Student: The target is a DNA-binding protein from Comamonas, possibly just one domain of it: MIEEKVEVKISKQDYESFMKSWLTVYQLSQKFPAFSENSIRALIYASKPRLRAKSKNGEEYVPGNGLAHAIRKVGRRVLIDECAFAEWINSQSAS

The starting binder is this nanobody: EVQLVESGGGVVQPGGSLRLSCVASRILDDDSIMAWYRQTPGNQRDWLATILDENTMLYADSVKGRFTVSRDNAKNTVYLQMNSLRPEDTALYYCRDNVRDYWGQGTLVTVSS

This is the structural model for those sequences.
């Protein structure tokens, strides 16, 4: 299988805006110290519905945790929107 | 801590080529986003290219098609291949680790007849 290169031309302004808004797992862990890199990776994994069981009556899924809209993959790089992550945290503190 | 060392700068005629190298003191991996910038006296550092992984690269409009960024993980090295050089490419060229916000010392490129 031949790996394809992805080369993107963007403006300097768009680049700066993109890199400011979208954080790596490491950078996110630095801004949100309660979340280690490993715990953030676990949250990313859990962001999608996952198959739990298969039976005669259909498939059972574990639902996503609601973080999926904050996650972007560019190539192999996983990036997280800082603001959406913060909003997600607040949504998890139900009374 | 990361140390970045650029090399390969020099004097070249217009239309010429140079390949810059940036050697990192730590292993470059999936957590490394590396970029090239340049700076002329009295101006801010100007972004040129970023390599997100070995197959995914971003380029500024002004250098797309002339410059190519690449990485060699076995050597902990990022490269900037510069072709069709012009006098306005004369600058101090910097390598940056965008994740940990480290910069190299720079390597000087002079394009002059």
């Amino acid at each position: 299988m031949i790996e394809e290169k992805v080369e993107v031309k963007i403006s300097k302004q768009d680049y700066e805006s993109f890199m400011k808004s979208w954080l790596t797992v490491y950078q996110l862990s630095q801004k949100f110290p309660a979340f280690s890199e490993n715990s953030i990776r676990a949250l990313i994994y859990a962001s999608k519905p996952r198959l739990r069981a298969k039976s005669k009556n259909g498939e059972e899924y574990v639902p996503g945790n609601g973080l999926a809209h904050a996650i972007r993959k560019v190539g192999r790089r996983v990036l997280i929107d800082e603001c959406a992550f913060a909003e997600w945290i607040n949504s998890q503190s139900a009374s | 801590e990361v140390q970045l060392v650029e090399s390969g700068g020099g004097v070249v005629q217009p239309g010429g080529s140079l390949r810059l190298s940036c050697v990192a003191s730590r292993i470059l991996d999936d957590d490394s986003i590396m970029a090239w910038y340049r700076q002329t006296p009295g101006n801010q550092r100007d972004w040129l290219a970023t390599i997100l992984d070995e197959n995914t690269m971003l380029y500024a409009d002004s250098v797309k098609g002339r410059f190519t960024v690449s990485r060699d993980n076995a050597k902990n090295t990022v490269y900037l291949q510069m072709n069709s050089l012009r006098p306005e490419d004369t600058a101090l060229y910097y390598c940056r680790d965008n994740v940990r916000d480290y910069w190299g010392q720079g390597t000087l490129v002079t394009v002059s007849s």

How does it sit on the target?

Tutor: All the structures and binding outcomes here are computed, not measured. Residues are numbered sequentially along each chain, without an antibody scheme. The binder's CDR2 runs alongside a target strand, with Asn55, Met57 and Tyr59 pairing backbones with the target's Val6, Val8 and Ile10. The binder's Trp47, Thr50 and Leu58 gather around the target's helical Tyr15, and framework Asp46 forms a salt bridge with the target's Lys12. CDR1 reaches the target's Arg76 and Arg77, while CDR3 meets its Tyr26 and Gln27.

Student: What happens with binder Leu52 to Gln plus Asn98 to Gln?

Tutor: Predicted binding is reduced. Leu52, in CDR2, packs against the target's Val74 and makes a backbone hydrogen bond with its Arg77. Asn98, in CDR3, makes one with the target's Gln27. The mutant has no reliable pose. A polar amide may suit Val74 poorly, but the two edits cannot be separated.

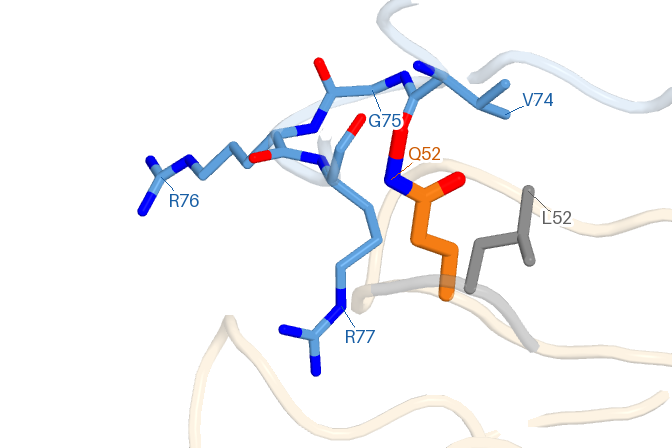
Leu52 to Gln near target Val74 and Arg77, with the old side chain gray, the new one orange and target residues blue. The close-ups each come from a single predicted structure, whose polar contacts are dashed; some don't hold up in repeat predictions, and the text doesn't count them.

Student: And Thr50 to Ile with Leu58 to Met?

Tutor: This mutant ranks far worse. Both CDR2 residues originally rest on the target's Tyr15, with Thr50 also hydrogen bonding to it and Leu58 touching the target's Val8. Ile lacks a hydroxyl and Met is more flexible than Leu. Either could matter, and the new placement is too uncertain to tell.

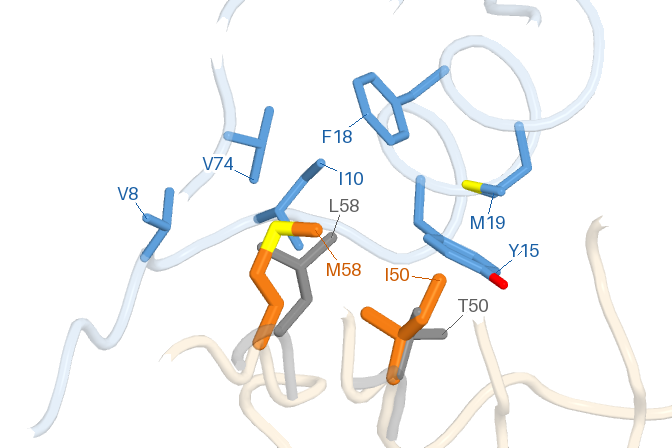
Thr50 to Ile and Leu58 to Met, with target Val8, Tyr15 and Phe18.

Student: How about Ile33 to Met and Arg100 to Ser?

Tutor: Predicted affinity decreases sharply. Ile33, in CDR1, lies against the target's Met19 and Arg77, and Arg100, in CDR3, against its Tyr26. Ser is probably too short to replace arginine along that ring, and Met alters the shape at 33. With no dependable pose, neither can be singled out.

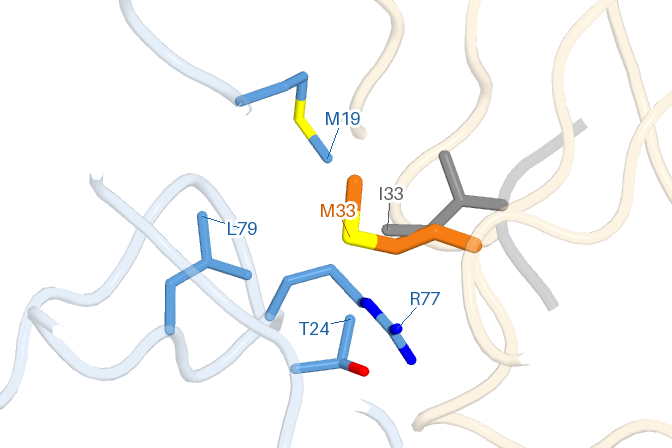
Ile33 to Met, with target Met19, Thr24 and Arg77.

Student: What does Asp53 to Tyr do?

Tutor: It is predicted to be deleterious. Asp53, in CDR2, hydrogen bonds to the backbone of the target's Arg76. A bulky ring is unlikely to copy that short polar contact, though where Tyr sits is unresolved.

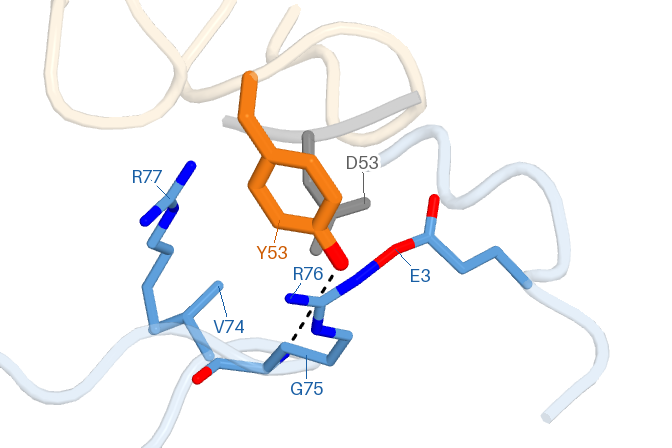
Asp53 to Tyr beside target Gly75, Arg76 and Arg77.

Student: What about Leu52 to Glu?

Tutor: Predicted binding is greatly reduced, and no convincing pose emerges. Glu puts a charge where Leu covers the target's hydrophobic Val74. I infer that this spot prefers a nonpolar side chain despite the nearby Arg77, which also fits the mutant containing Gln52.

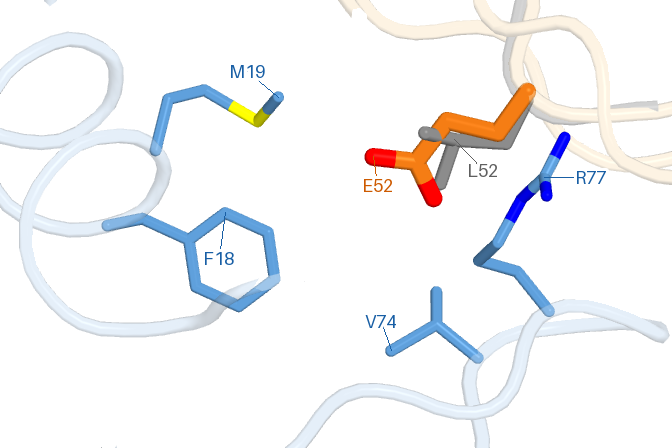
Leu52 to Glu, laid onto the earlier design's pose, with target Val74 and Arg77.

Student: And Leu58 to Phe?

Tutor: It ranks much worse, without a trustworthy pose. Leu58 fits against the target's Val8 and Tyr15. Phe is hydrophobic too, so shape may be what counts, as the mutant containing Met58 also hints.

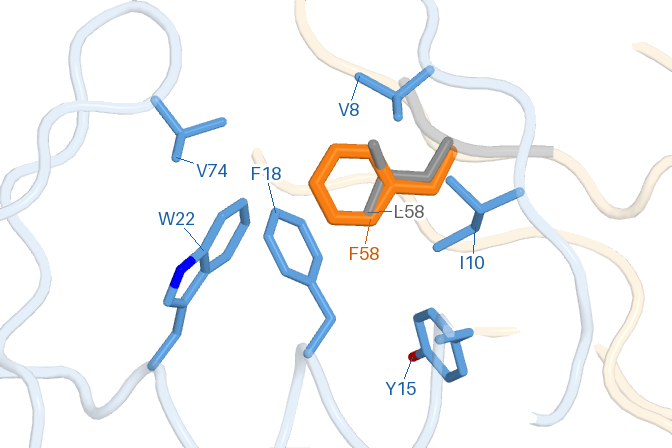
Leu58 to Phe among target Val8, Tyr15 and Phe18.

Student: How does Asn98 to Phe fare?

Tutor: Predicted affinity falls steeply. A large ring replaces a small polar residue and may disturb the backbone bond to the target's Gln27, but the mutant cannot be placed well enough to check.

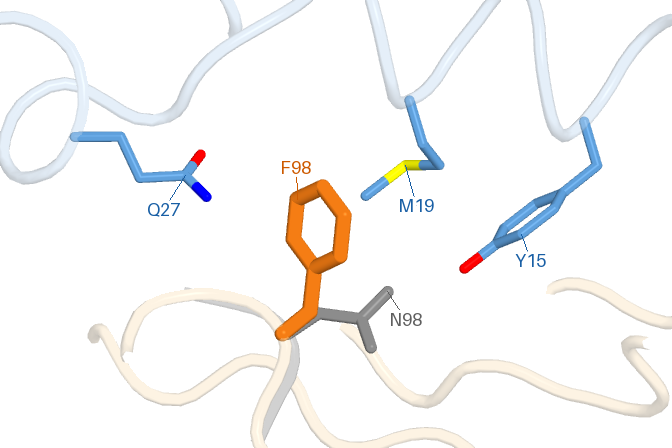
Asn98 to Phe near target Tyr15, Met19 and Gln27.

Student: What about Met57 to Pro?

Tutor: Predicted binding is reduced. Met57 packs on the target's Lys5 and Glu7 and pairs backbones with its Val6 and Val8. The new pose is uncertain, but proline has no backbone NH to donate, so it probably interrupts the strand pairing.

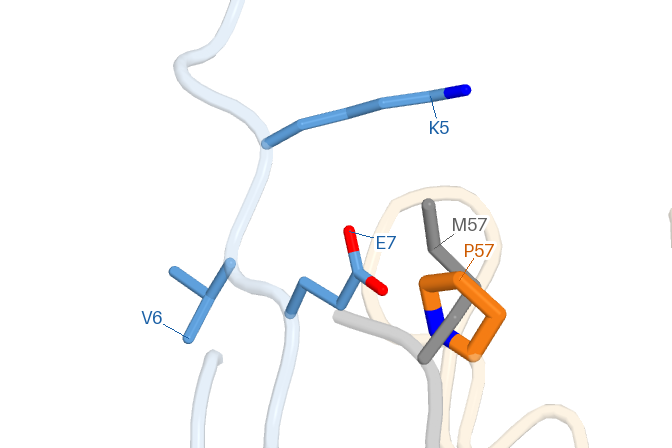
Met57 to Pro alongside target Lys5, Val6 and Glu7.

Student: And Asp30 to Trp?

Tutor: Predicted binding is improved, and this mutant becomes the running best. Asp30, in CDR1, has a salt bridge with the target's Arg76 and a backbone hydrogen bond with its Arg77. Trp keeps only the latter. The salt bridge seems dispensable, but the contacts do not explain the gain.

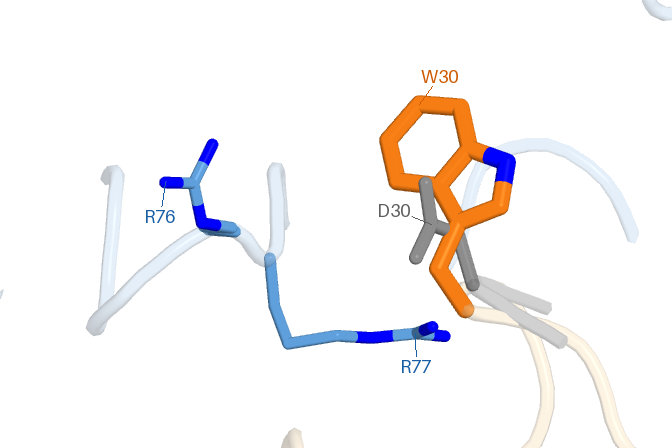
Asp30 to Trp beside target Arg76 and Arg77.

Student: With Trp30 carried forward, what does Val99 to Ile do?

Tutor: It ranks far worse than the running best. Val99, in CDR3, packs on the target's Tyr26. Ile adds only one carbon, yet no credible pose results, suggesting that the position is sensitive to size.

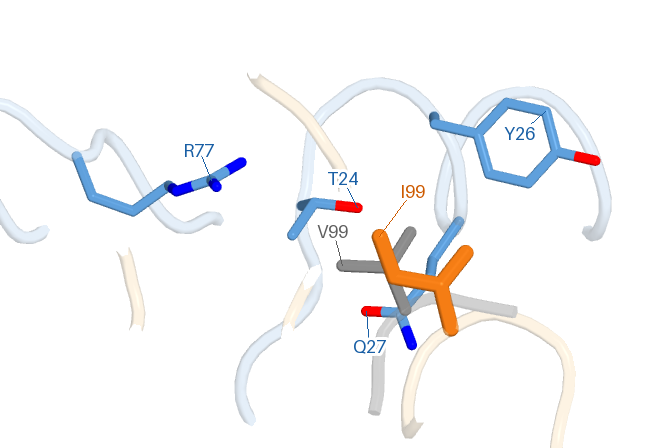
Val99 to Ile near target Thr24, Tyr26 and Gln27.

Student: How about Tyr59 to Val?

Tutor: Predicted affinity decreases. Val keeps the packing on the target's Glu7 and the backbone pairing with its Val8 and Ile10, but the binder's Met57 loses contact with Glu7. The larger ring may help organize this stretch of CDR2.

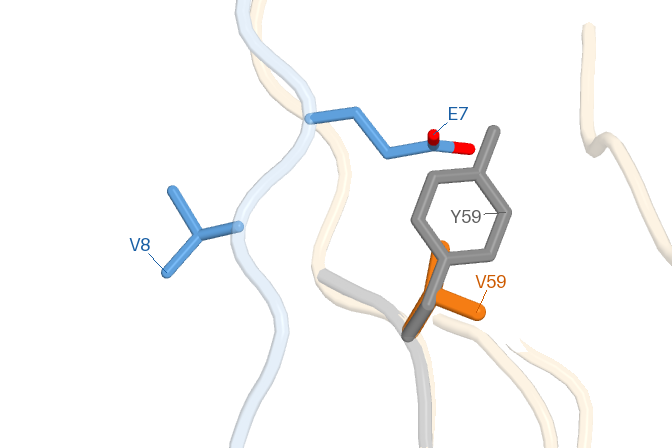
Tyr59 to Val with target Glu7 and Val8.

Student: And Asn98 to Pro?

Tutor: That is predicted to be deleterious. In the running best, Asn98 hydrogen bonds to the target's Tyr15 as well as making its backbone bond with Gln27. Pro loses both and packs on the target's Met19. The binder's Asp53, Thr56 and Leu58 gain packing, while Trp30 and Ile33 lose their contacts with the target's Arg77. The added packing apparently cannot make up for these losses.

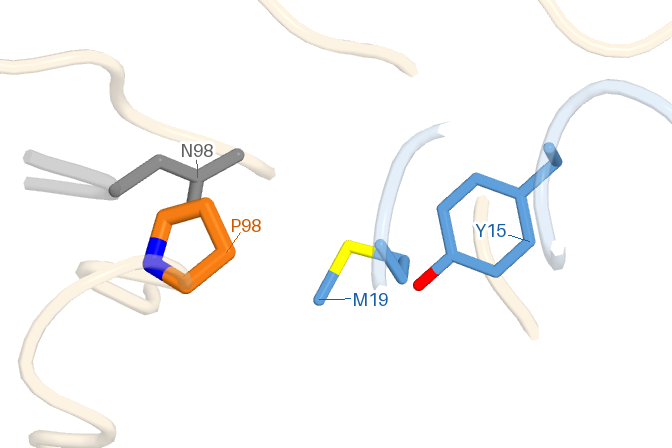
Asn98 to Pro between target Tyr15 and Met19.

Student: What about Val99 to Gln?

Tutor: It ranks worse. Gln still touches the target's Tyr26, and adds packing and a hydrogen bond with its Thr24. Those contacts do not account for the drop, though Gln, like Ile, is larger than Val.

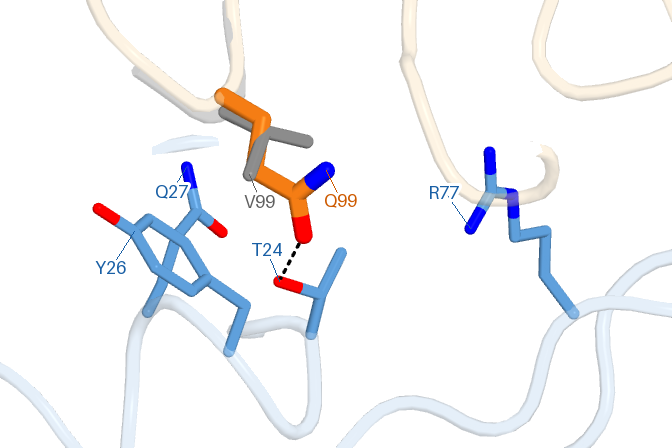
Val99 to Gln with target Thr24 and Tyr26.

Student: And Thr56 to Ser?

Tutor: Predicted binding is reduced. Thr56, in CDR2, packs on the target's Gly75, whereas Ser only grazes Val6, Val74 and Gly75. The binder's Glu54 and Met57 lose contacts with the target's Lys5, although Asn55 gains one. The missing methyl group may help seat this strand.

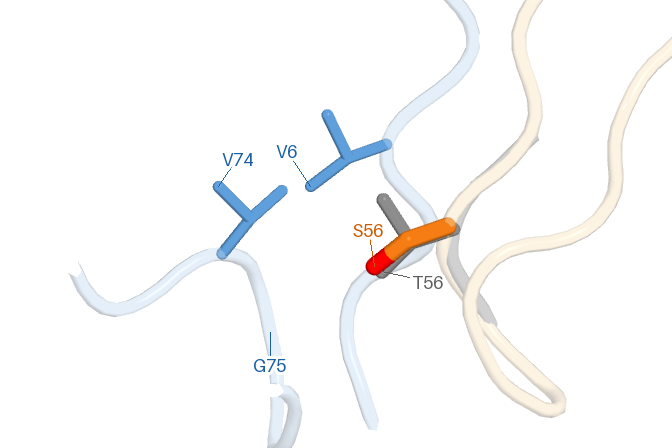
Thr56 to Ser near target Val6, Val74 and Gly75.

Student: What happens with Leu52 to Ile plus Asn98 to Glu?

Tutor: Predicted affinity increases, and both edits join Trp30 in the running best. Just before this change, Leu52 contacts only the target's Val74. Ile keeps that and adds packing and a backbone hydrogen bond with Arg77. Glu98 retains the bonds to the target's Tyr15 and Gln27 and also packs on Met19. Elsewhere, the binder's Trp30 loses its bond to Arg77, and Asp31 no longer sits close to the target's like-charged Glu37. Both edits add contacts, so neither can take the credit alone.

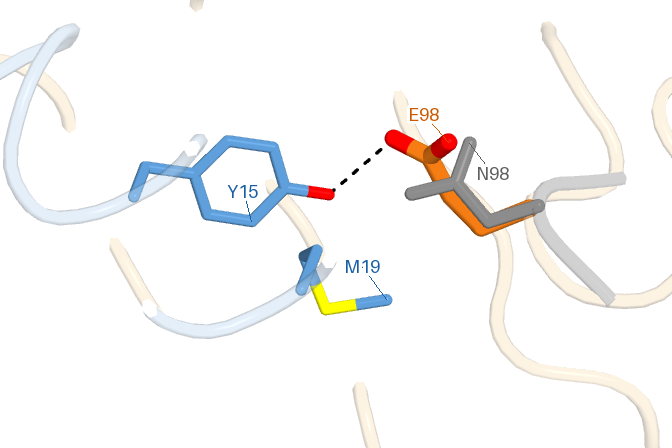
Asn98 to Glu with target Tyr15 and Met19.

Student: On that design, what does Val99 to Leu do?

Tutor: Predicted binding is strongly reduced. Val99 now packs on the target's Tyr26 and Gln27, while Leu merely brushes Met19 and Trp22. Hydrogen bonds also disappear from the binder's Ser32, Asp53 and Glu98 to the target's Arg77, Arg76 and Gln27, respectively. Again a larger residue seems to fit poorly, here perhaps shifting the surrounding loops.

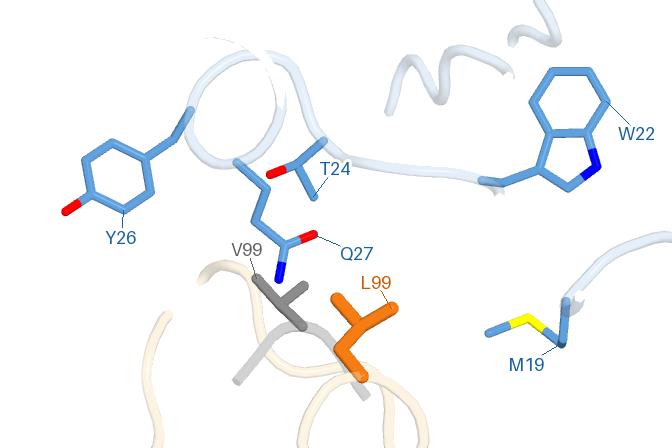
Val99 to Leu with target Met19, Trp22, Tyr26 and Gln27.

Student: How about Thr56 to Val?

Tutor: The edit is predicted to be beneficial and is carried into the running best. By this stage Thr56 only skims the target's Val6, Val74 and Gly75, whereas Val packs against Val74. Swapping the hydroxyl for a methyl plausibly suits this hydrophobic patch, consistent with Ser doing worse than Thr.

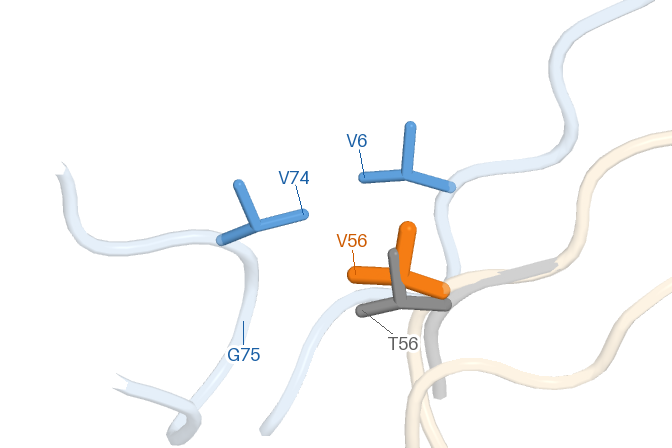
Thr56 to Val near target Val6, Val74 and Gly75.

Student: And Ile33 to Trp?

Tutor: It ranks far worse. Trp keeps the target's Met19 and reaches Phe18, Thr24 and Leu79, but gives up the packing on Arg77. The binder's Trp30 regains its bond to Arg77, while Glu54 loses a backbone bond with the target's Lys5 and moves away from the like-charged Glu3. Ile's compact, branched shape may fit better than a broad ring, in keeping with the mutant containing Met33.

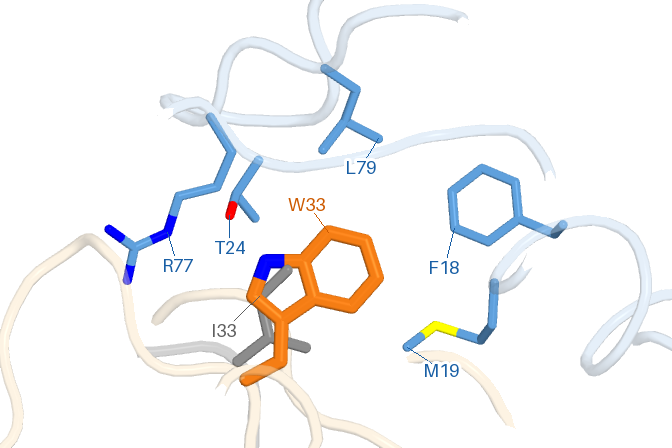
Ile33 to Trp among target Phe18, Met19, Thr24, Arg77 and Leu79.

Student: Which design is best overall?

Tutor: The one with Asp30 to Trp, Leu52 to Ile, Thr56 to Val and Asn98 to Glu. It ranks far better than the start, with a moderately confident predicted interface: EVQLVESGGGVVQPGGSLRLSCVASRILDWDSIMAWYRQTPGNQRDWLATIIDENVMLYADSVKGRFTVSRDNAKNTVYLQMNSLRPEDTALYYCRDEVRDYWGQGTLVTVSS

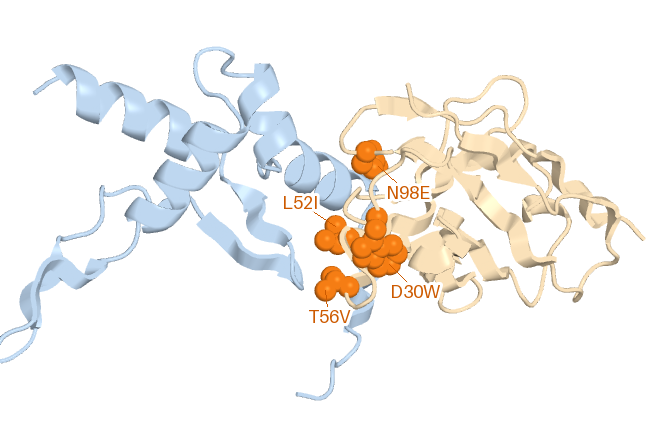
The whole final complex, with the target pale blue, the binder pale orange and side chains that differ from the start as orange spheres.

Student: So what does this target want from a binder?

Tutor: The predictions favor a binder strand paired with the target's Val6, Val8 and Ile10, keeping Met57 and Tyr59. Around the target's Tyr15, they favor keeping Thr50 and Leu58, with a hydrogen-bonding residue at 98. Branched hydrophobic side chains at binder positions 33, 52 and 56 suit the target's Met19, Arg77 and Val74. Asp53 suits the backbone of the target's Arg76, and compact Val99 suits its Tyr26. Trp is preferred to Asp at 30, for reasons that remain unclear. The framework contacts of Asp46 and Trp47 persist, but are untested.

The predictions argue against proline at 57 or 98, negative charge at 52, smaller residues at 56 or 59, aromatic rings at 33, 53, 58 or 98, and enlarging Val99.